Designing a nanobody against an Acidithiobacillaceae transcriptional regulator

The target was a transcriptional regulator from Acidithiobacillaceae, possibly just one domain of it.

Target sequence: MNLISYLDEFGNSALAQALGVTPSLISQWKTGRRNISPESAIRIERATAGAVTRAELRPDIFGPLHHEPQDRGAA

Starting nanobody, numbered sequentially along the chain: QVQLQESGGGLVMTGGSLRLSCAVSGRTRGIFAYAWFRQAPGKEREFVSGMFVASGRTYSADSVKDRFTISRDKTKNTVYLQMNSLKPEDTAVYYCAATKIVGADVLTNIGAYAYWGQGTQVTVSS

The two are predicted to dock like this:
Amino acid sequence: MNLISYLDEFGNSALAQALGVTPSLISQWKTGRRNISPESAIRIERATAGAVTRAELRPDIFGPLHHEPQDRGAA
Amino acid sequence: QVQLQESGGGLVMTGGSLRLSCAVSGRTRGIFAYAWFRQAPGKEREFVSGMFVASGRTYSADSVKDRFTISRDKTKNTVYLQMNSLKPEDTAVYYCAATKIVGADVLTNIGAYAYWGQGTQVTVSS
């Protein structure tokens, strides 16, 4: 699930406590005011037990489309 | 406030099956995980099987891994424990529990669970 939907259901404070960060940082990630580092994306995935994945948070780094072009001739 | 109520316990023969139910009500928003714990006479309460709500991923203790399955019906807001191939050593009071504490290590941590049912007795006879 995406981070916005996760935080709407589970709240900012619980995730902030699990990560050892401020609720303000969580809010900045939610609104896009601050980029989520690759390291933070991994930590969010682990803390949420896979509910919010690193590929969802940083598709430019962890997404399947980053590594291979779409196969337009075979598909 | 979250209320949990177990049902489905009883007497069953070795090798038999039971399905436990846990009806969940109250302020259920923000529940991170559900789990089943059990307590045999003279023993400590122990983790049996658990589920992360958001991902649906499940884990079971090694002693029950291939025999017990936790599941959830979101529509009925009910958590289940399917118990197959039951053995006399599975005899215990089974408790449903819930937590709003977030973390990968939370699932098996009995101290993370603030909400508990009253328990249901499972007795497996030879």

Nothing was measured in a lab: every structure and every effect came from computer prediction.

The first mutant changed the nanobody's Val102 to Phe, in CDR3, and was predicted to impair binding severely. Valine had rested against the target's helical Ala14 and Ala18, whereas the mutant could not be placed reliably on the target. An aromatic ring probably needed more room than this spot offered. The starting design remained the template, the best design so far.

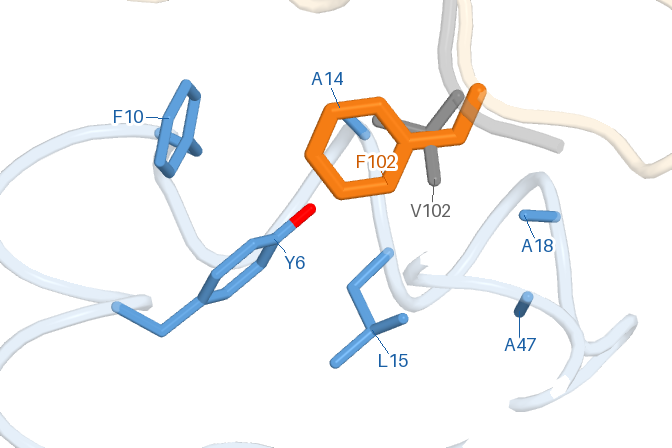
Val102 to Phe overlaid on the template's pose, with the old side chain in gray, the new one in orange and target residues, including Ala14 and Ala18, in blue. In every panel, a dashed line is a polar contact in that particular model; only those that persist from model to model count as bonds in the text.

Arg29 to Ser in CDR1, together with Phe52 to Tyr and Ala54 to Lys in CDR2, was expected to hurt badly. Arg29 had grazed the target's Asp8 and Glu9, Phe52 had lain against its Ala49, and Ala54 against its Tyr6 and Phe10. No convincing complex emerged. A long, charged lysine may have suited that aromatic patch poorly, though any of the substitutions could have contributed.

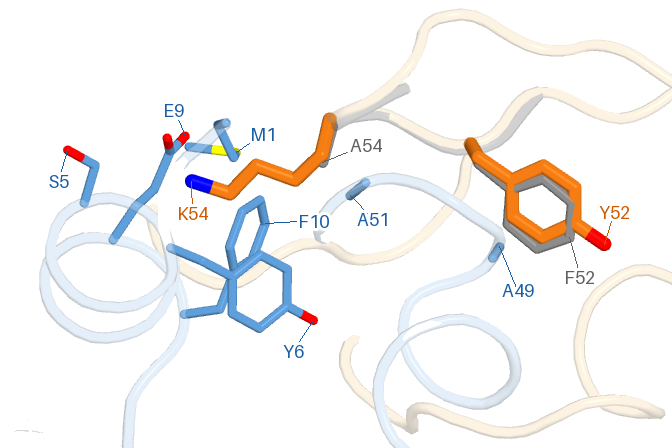
Ala54 to Lys and Phe52 to Tyr overlaid on the template's pose, near the target's Tyr6, Phe10 and Ala49.

The next mutant combined Phe32 to Tyr, Val53 to Leu and Ser55 to Asp, and was predicted to be very damaging. In the template, Phe32 of CDR1 met the target's Thr48, Val53 met its Phe10, and Ser55 brushed its loop residues Ala49 and Ala51. Added bulk or charge against these largely nonpolar partners might explain why the binding mode became uncertain.

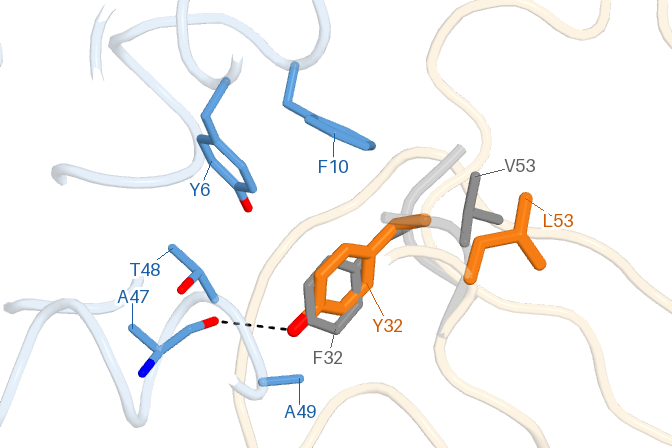
Phe32 to Tyr and Val53 to Leu, beside the target's Thr48 and Phe10.

With Phe32 to Leu, Phe52 to Asp and Ser55 to Ala, predicted binding fell sharply. The mutant gave up the rings that had covered the target's Thr48 and Ala49, and had no dependable pose. Losing that nonpolar surface was a plausible cause, but the substitutions could not be judged separately.

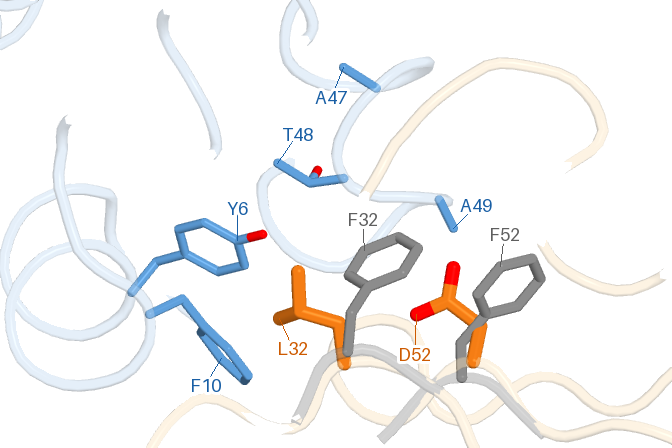
Phe32 to Leu and Phe52 to Asp overlaid on the template's pose, near the target's Thr48 and Ala49.

Pairing Ser55 to Leu with Gly103 to Pro was predicted to impair binding heavily. Gly103, in CDR3, had made a backbone-to-backbone hydrogen bond with the target's Ala47. Proline has no amide hydrogen and restricts the chain, so it may have disrupted that arrangement, while leucine added bulk beside the target's Ala49 and Ala51. The model found no trustworthy complex.

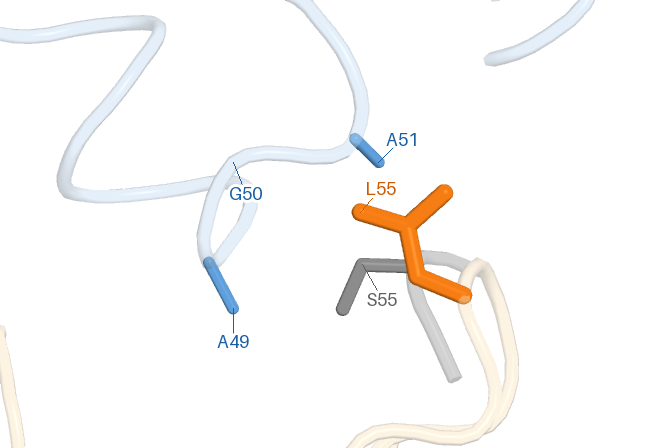
Ser55 to Leu, next to the target's Ala49, Gly50 and Ala51.

Val102 to Ala and Ala104 to Gly, both in CDR3, were together predicted to improve binding. Ala102 only skimmed the target's Tyr6, Ala14, Ala18 and Ala47, a lighter touch than valine's. Position 104, however, went from grazing the target's Arg46 and Ala47 to forming a backbone-to-backbone hydrogen bond with Arg46. Smaller residues seemed to let the loop settle against the helix, although neither substitution was tested alone. This mutant became the template.

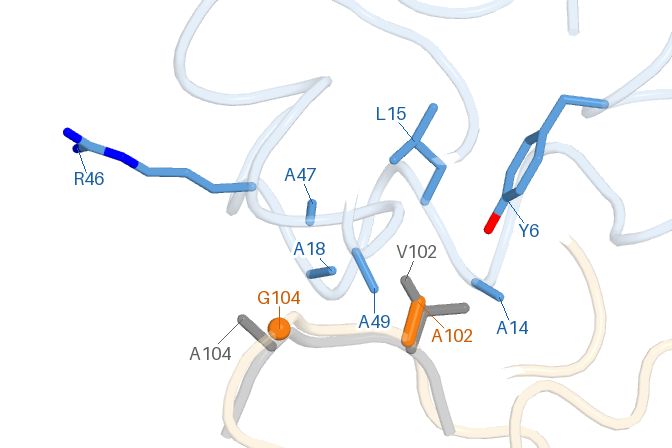
Val102 to Ala and Ala104 to Gly, with the target's Ala14, Ala18, Arg46 and Ala47.

On the new template, Gly103 to Ala was expected to hurt considerably. Glycine's hydrogen bond to the target's Ala47 gave way to an unresolved pose. Since only a methyl group had been added, the position probably either lacked room for a side chain or needed backbone angles that glycine adopts most easily.

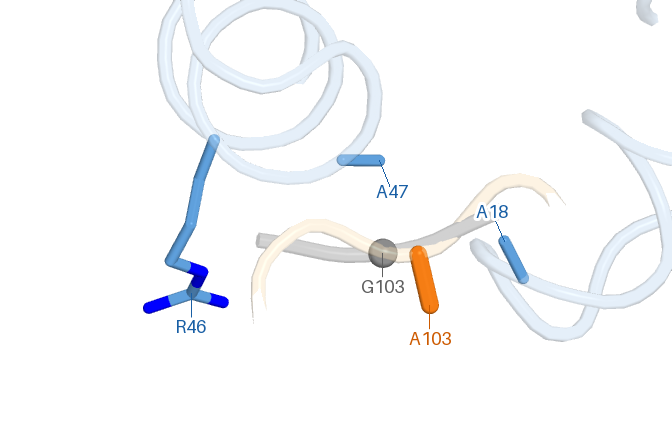
Gly103 to Ala, near the target's Ala18, Arg46 and Ala47.

Gly103 to Tyr was predicted to be highly damaging. No credible docking arrangement remained, so the large ring evidently offered nothing to replace glycine's close backbone approach to the target's Ala47.

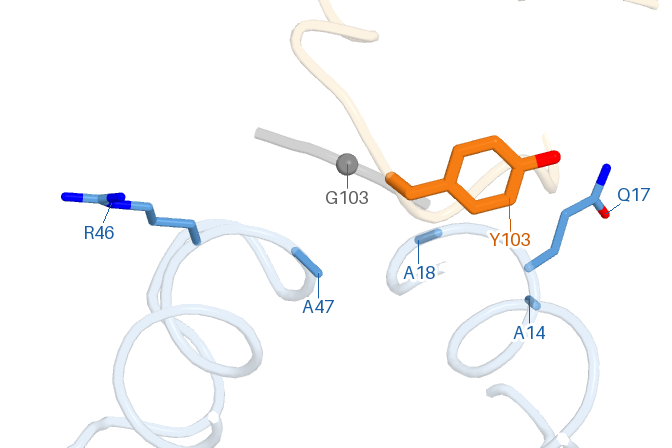
Gly103 to Tyr overlaid on the template's pose, near the target's Gln17, Ala18 and Ala47.

A mutant carrying Arg29 to Asn and Val53 to Ile was predicted to impair binding greatly. In the current template, Arg29 hydrogen-bonded to the backbone of the target's Asp8, but Asn29 made no consistent contact. Ile53 lay against the target's Phe10 just as valine had. The visible loss was thus at position 29, where the shorter, neutral asparagine perhaps could not reach, though isoleucine may have shared the blame.

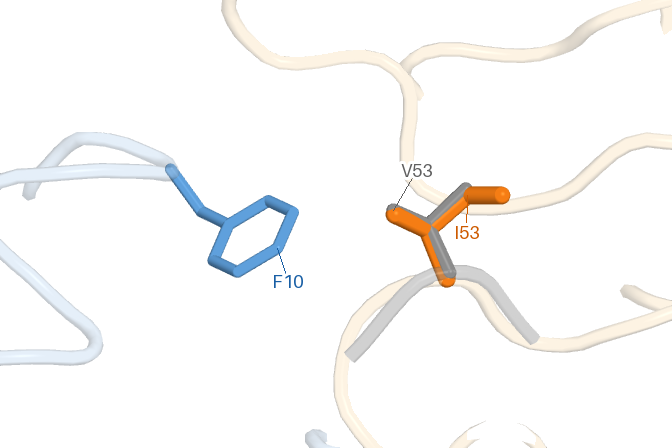
Val53 to Ile, beside the target's Phe10.

Combining Phe32 to Leu, Ala102 to Val and Gly103 to Leu was expected to hurt severely. It removed the ring from the target's Thr48 and enlarged both CDR3 residues near its Ala47, leaving the pose undetermined. Replacing Gly103 had already been costly by itself, so this mutant said little about the other two substitutions.

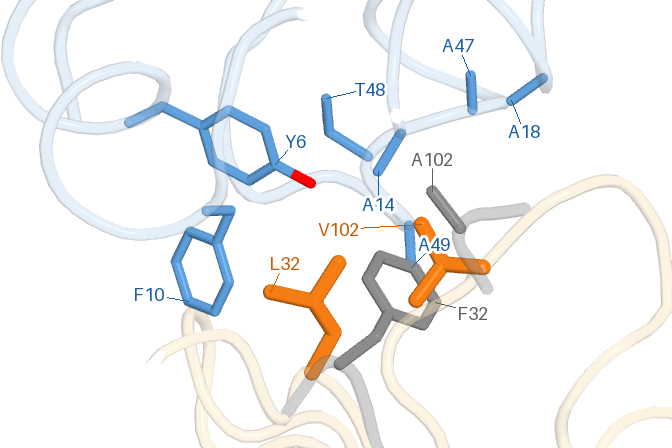
Ala102 to Val and Phe32 to Leu overlaid on the template's pose, with the target's Ala14, Ala18 and Thr48.

Phe52 to Thr, made alone, was predicted to be very damaging. Phenylalanine had covered the target's Ala49, and without it the nanobody had no reliable placement. A short, polar side chain presumably could not stand in for the broad ring.

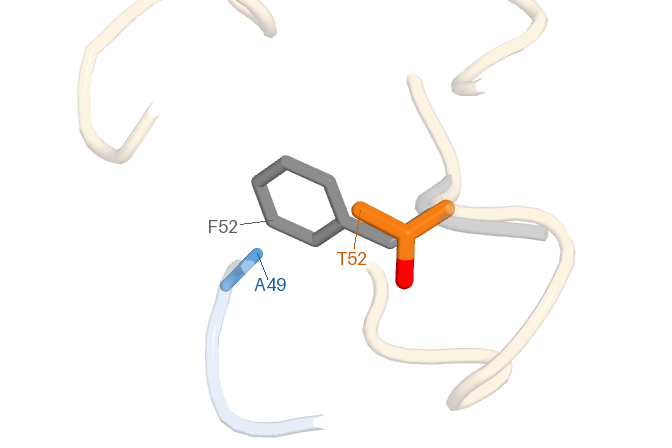
Phe52 to Thr overlaid on the template's pose, by the target's Ala49.

Ala102 to Tyr was predicted to impair binding drastically. Alanine had fitted lightly among the target's Tyr6, Ala14, Ala18 and Ala47, while tyrosine yielded no believable complex. As with phenylalanine earlier, the ring was probably too large.

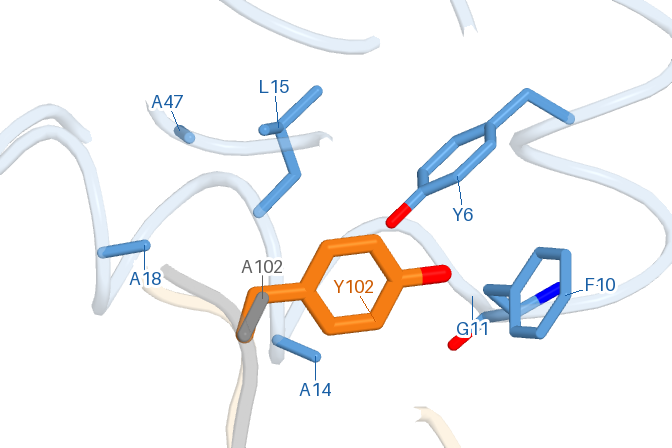
Ala102 to Tyr overlaid on the template's pose, among the target's Tyr6, Ala14, Ala18 and Ala47.

Val53 to Thr was predicted to be advantageous. Threonine has roughly valine's shape, with a hydroxyl replacing one methyl, and it only brushed the target's Phe10 where valine had pressed against it. The contacts did not explain the gain, but close packing here was apparently dispensable. Thr53 was carried into the template.

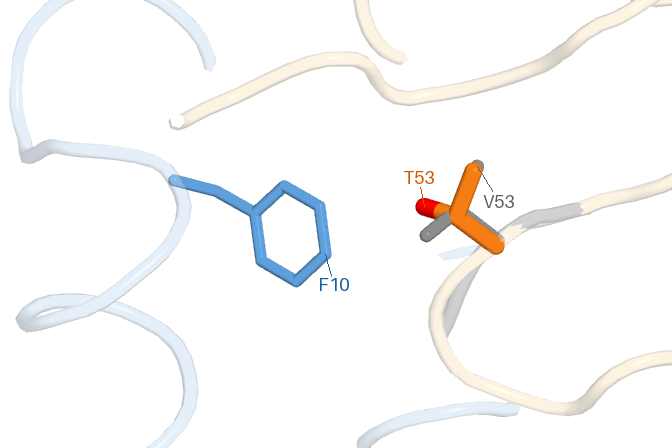
Val53 to Thr, next to the target's Phe10.

Thr53 to Val with Gly103 to Asp was expected to hurt substantially. Val53 made no lasting contact, and Asp103 leaned on the target's Ala18 instead of bonding to its Ala47. The backbone hydrogen bonds from the nanobody's Gly104 to the target's Arg46, and from its Gly30 to the target's Glu9, also vanished. Phe32 picked up the target's Tyr6 and Phe10, and Ser55 bonded to the backbone of its Ala49, suggesting a shifted pose that did not repay the losses.

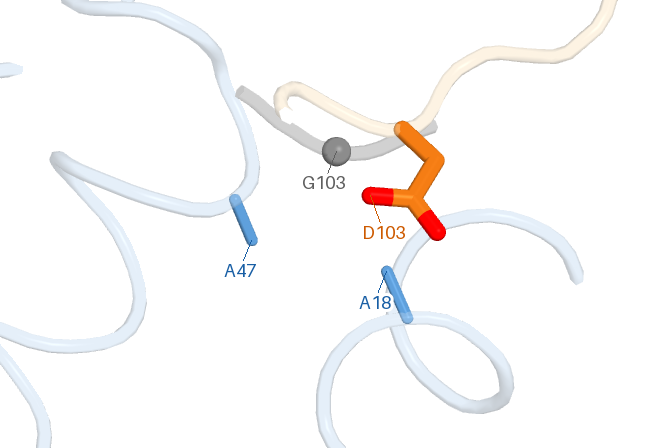
Gly103 to Asp, with the target's Ala18 and Ala47.

Ala54 to Ile plus Ala102 to Ile was predicted to impair binding markedly. Ala54 had sat against the target's Phe10, and Ala102 near its Ala14 and Ala18. With both enlarged, the pose became doubtful, perhaps through crowding at either site.

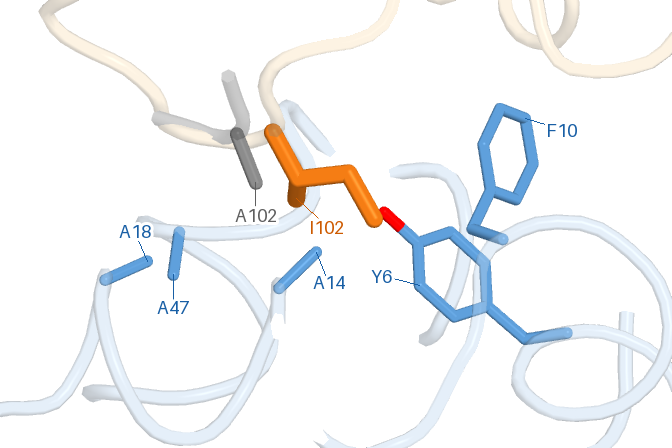
Ala102 to Ile, near the target's Tyr6, Ala14 and Ala18.

The combination of Gly30 to Asp, Phe52 to Tyr and Gly103 to Arg was predicted to be severely damaging. Both glycines had formed backbone hydrogen bonds, to the target's Glu9 and Ala47 respectively, and no clear binding mode survived. Asp30 may have been repelled by the target's acidic Asp8 and Glu9, but losing Gly103 could have sufficed. The effect of tyrosine beside the target's Ala49 could not be separated out.

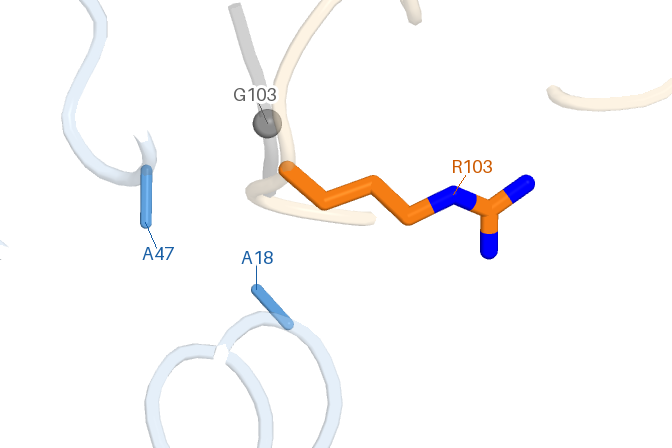
Gly103 to Arg overlaid on the template's pose, near the target's Ala18 and Ala47.

Arg29 to Lys, Phe52 to Tyr and Gly111 to Glu were together expected to help. Lys29 kept the hydrogen bond to the backbone of the target's Asp8 and also lay against its Glu9, a sensible place for a long, positive side chain. Tyr52 preserved the ring on the target's Ala49, and the nanobody's Arg57 gained a hydrogen bond to that residue's backbone. Position 111, in CDR3, had no stable contact before or after. No single substitution could take the credit, but Tyr52 was evidently acceptable here, despite its presence in two poor mutants. All three entered the template.

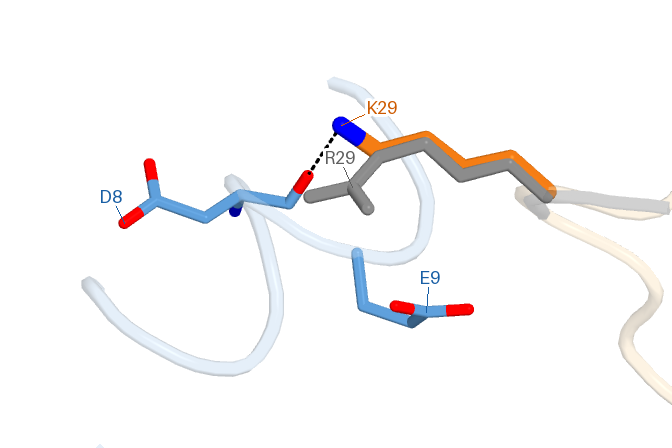
Arg29 to Lys, beside the target's Asp8 and Glu9.

Gly103 to Ser was predicted to impair binding strongly. Serine merely grazed the target's Ala47, without glycine's hydrogen bond, and the nanobody's Lys29, Gly30 and Arg57 lost their hydrogen bonds too. As in the Asp103 mutant, Phe32 gained the target's Tyr6 and Phe10, and Ser55 bonded to the backbone of its Ala49. One small side chain appeared to have displaced all three loops.

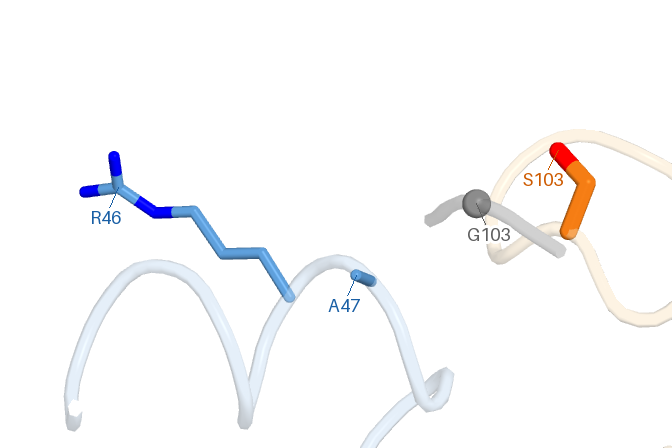
Gly103 to Ser, near the target's Arg46 and Ala47.

The best design overall therefore carried Lys29, Tyr52, Thr53, Ala102, Gly104 and Glu111. Its interface was modelled with confidence, and it was predicted to bind far better than the starting nanobody.

Final sequence: QVQLQESGGGLVMTGGSLRLSCAVSGRTKGIFAYAWFRQAPGKEREFVSGMYTASGRTYSADSVKDRFTISRDKTKNTVYLQMNSLKPEDTAVYYCAATKIAGGDVLTNIEAYAYWGQGTQVTVSS

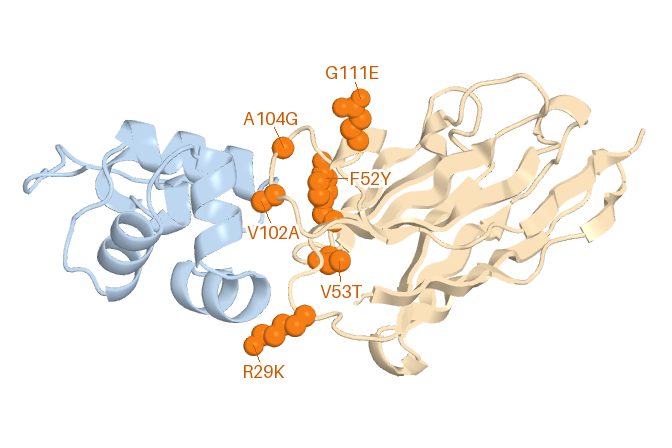
The final complex, with the target in pale blue, the nanobody in pale orange and the side chains that differ from the start as orange spheres.

For this target, the predictions favored a close fit built largely on hydrogen bonds to its backbone. CDR3 did best with small residues: Gly103 and Gly104 paired with the target's Ala47 and Arg46, with Ala102 alongside. In CDR1, a long, basic side chain at 29 reached the target's Asp8, and Gly30 bonded to its Glu9. The nanobody's Arg57 added a bond to the target's Ala49.

Around those bonds, the favored packing came from an aromatic ring at 52 on the target's Ala49, Phe32 on its Thr48 and a small Ala54 on its Phe10, with threonine preferred to valine at 53. Positions 30, 32 and 54 were changed only in combinations, so their preferences were less certain. The predictions argued most clearly against any side chain at 103, an aromatic ring at 102 and a small polar replacement for the ring at 52.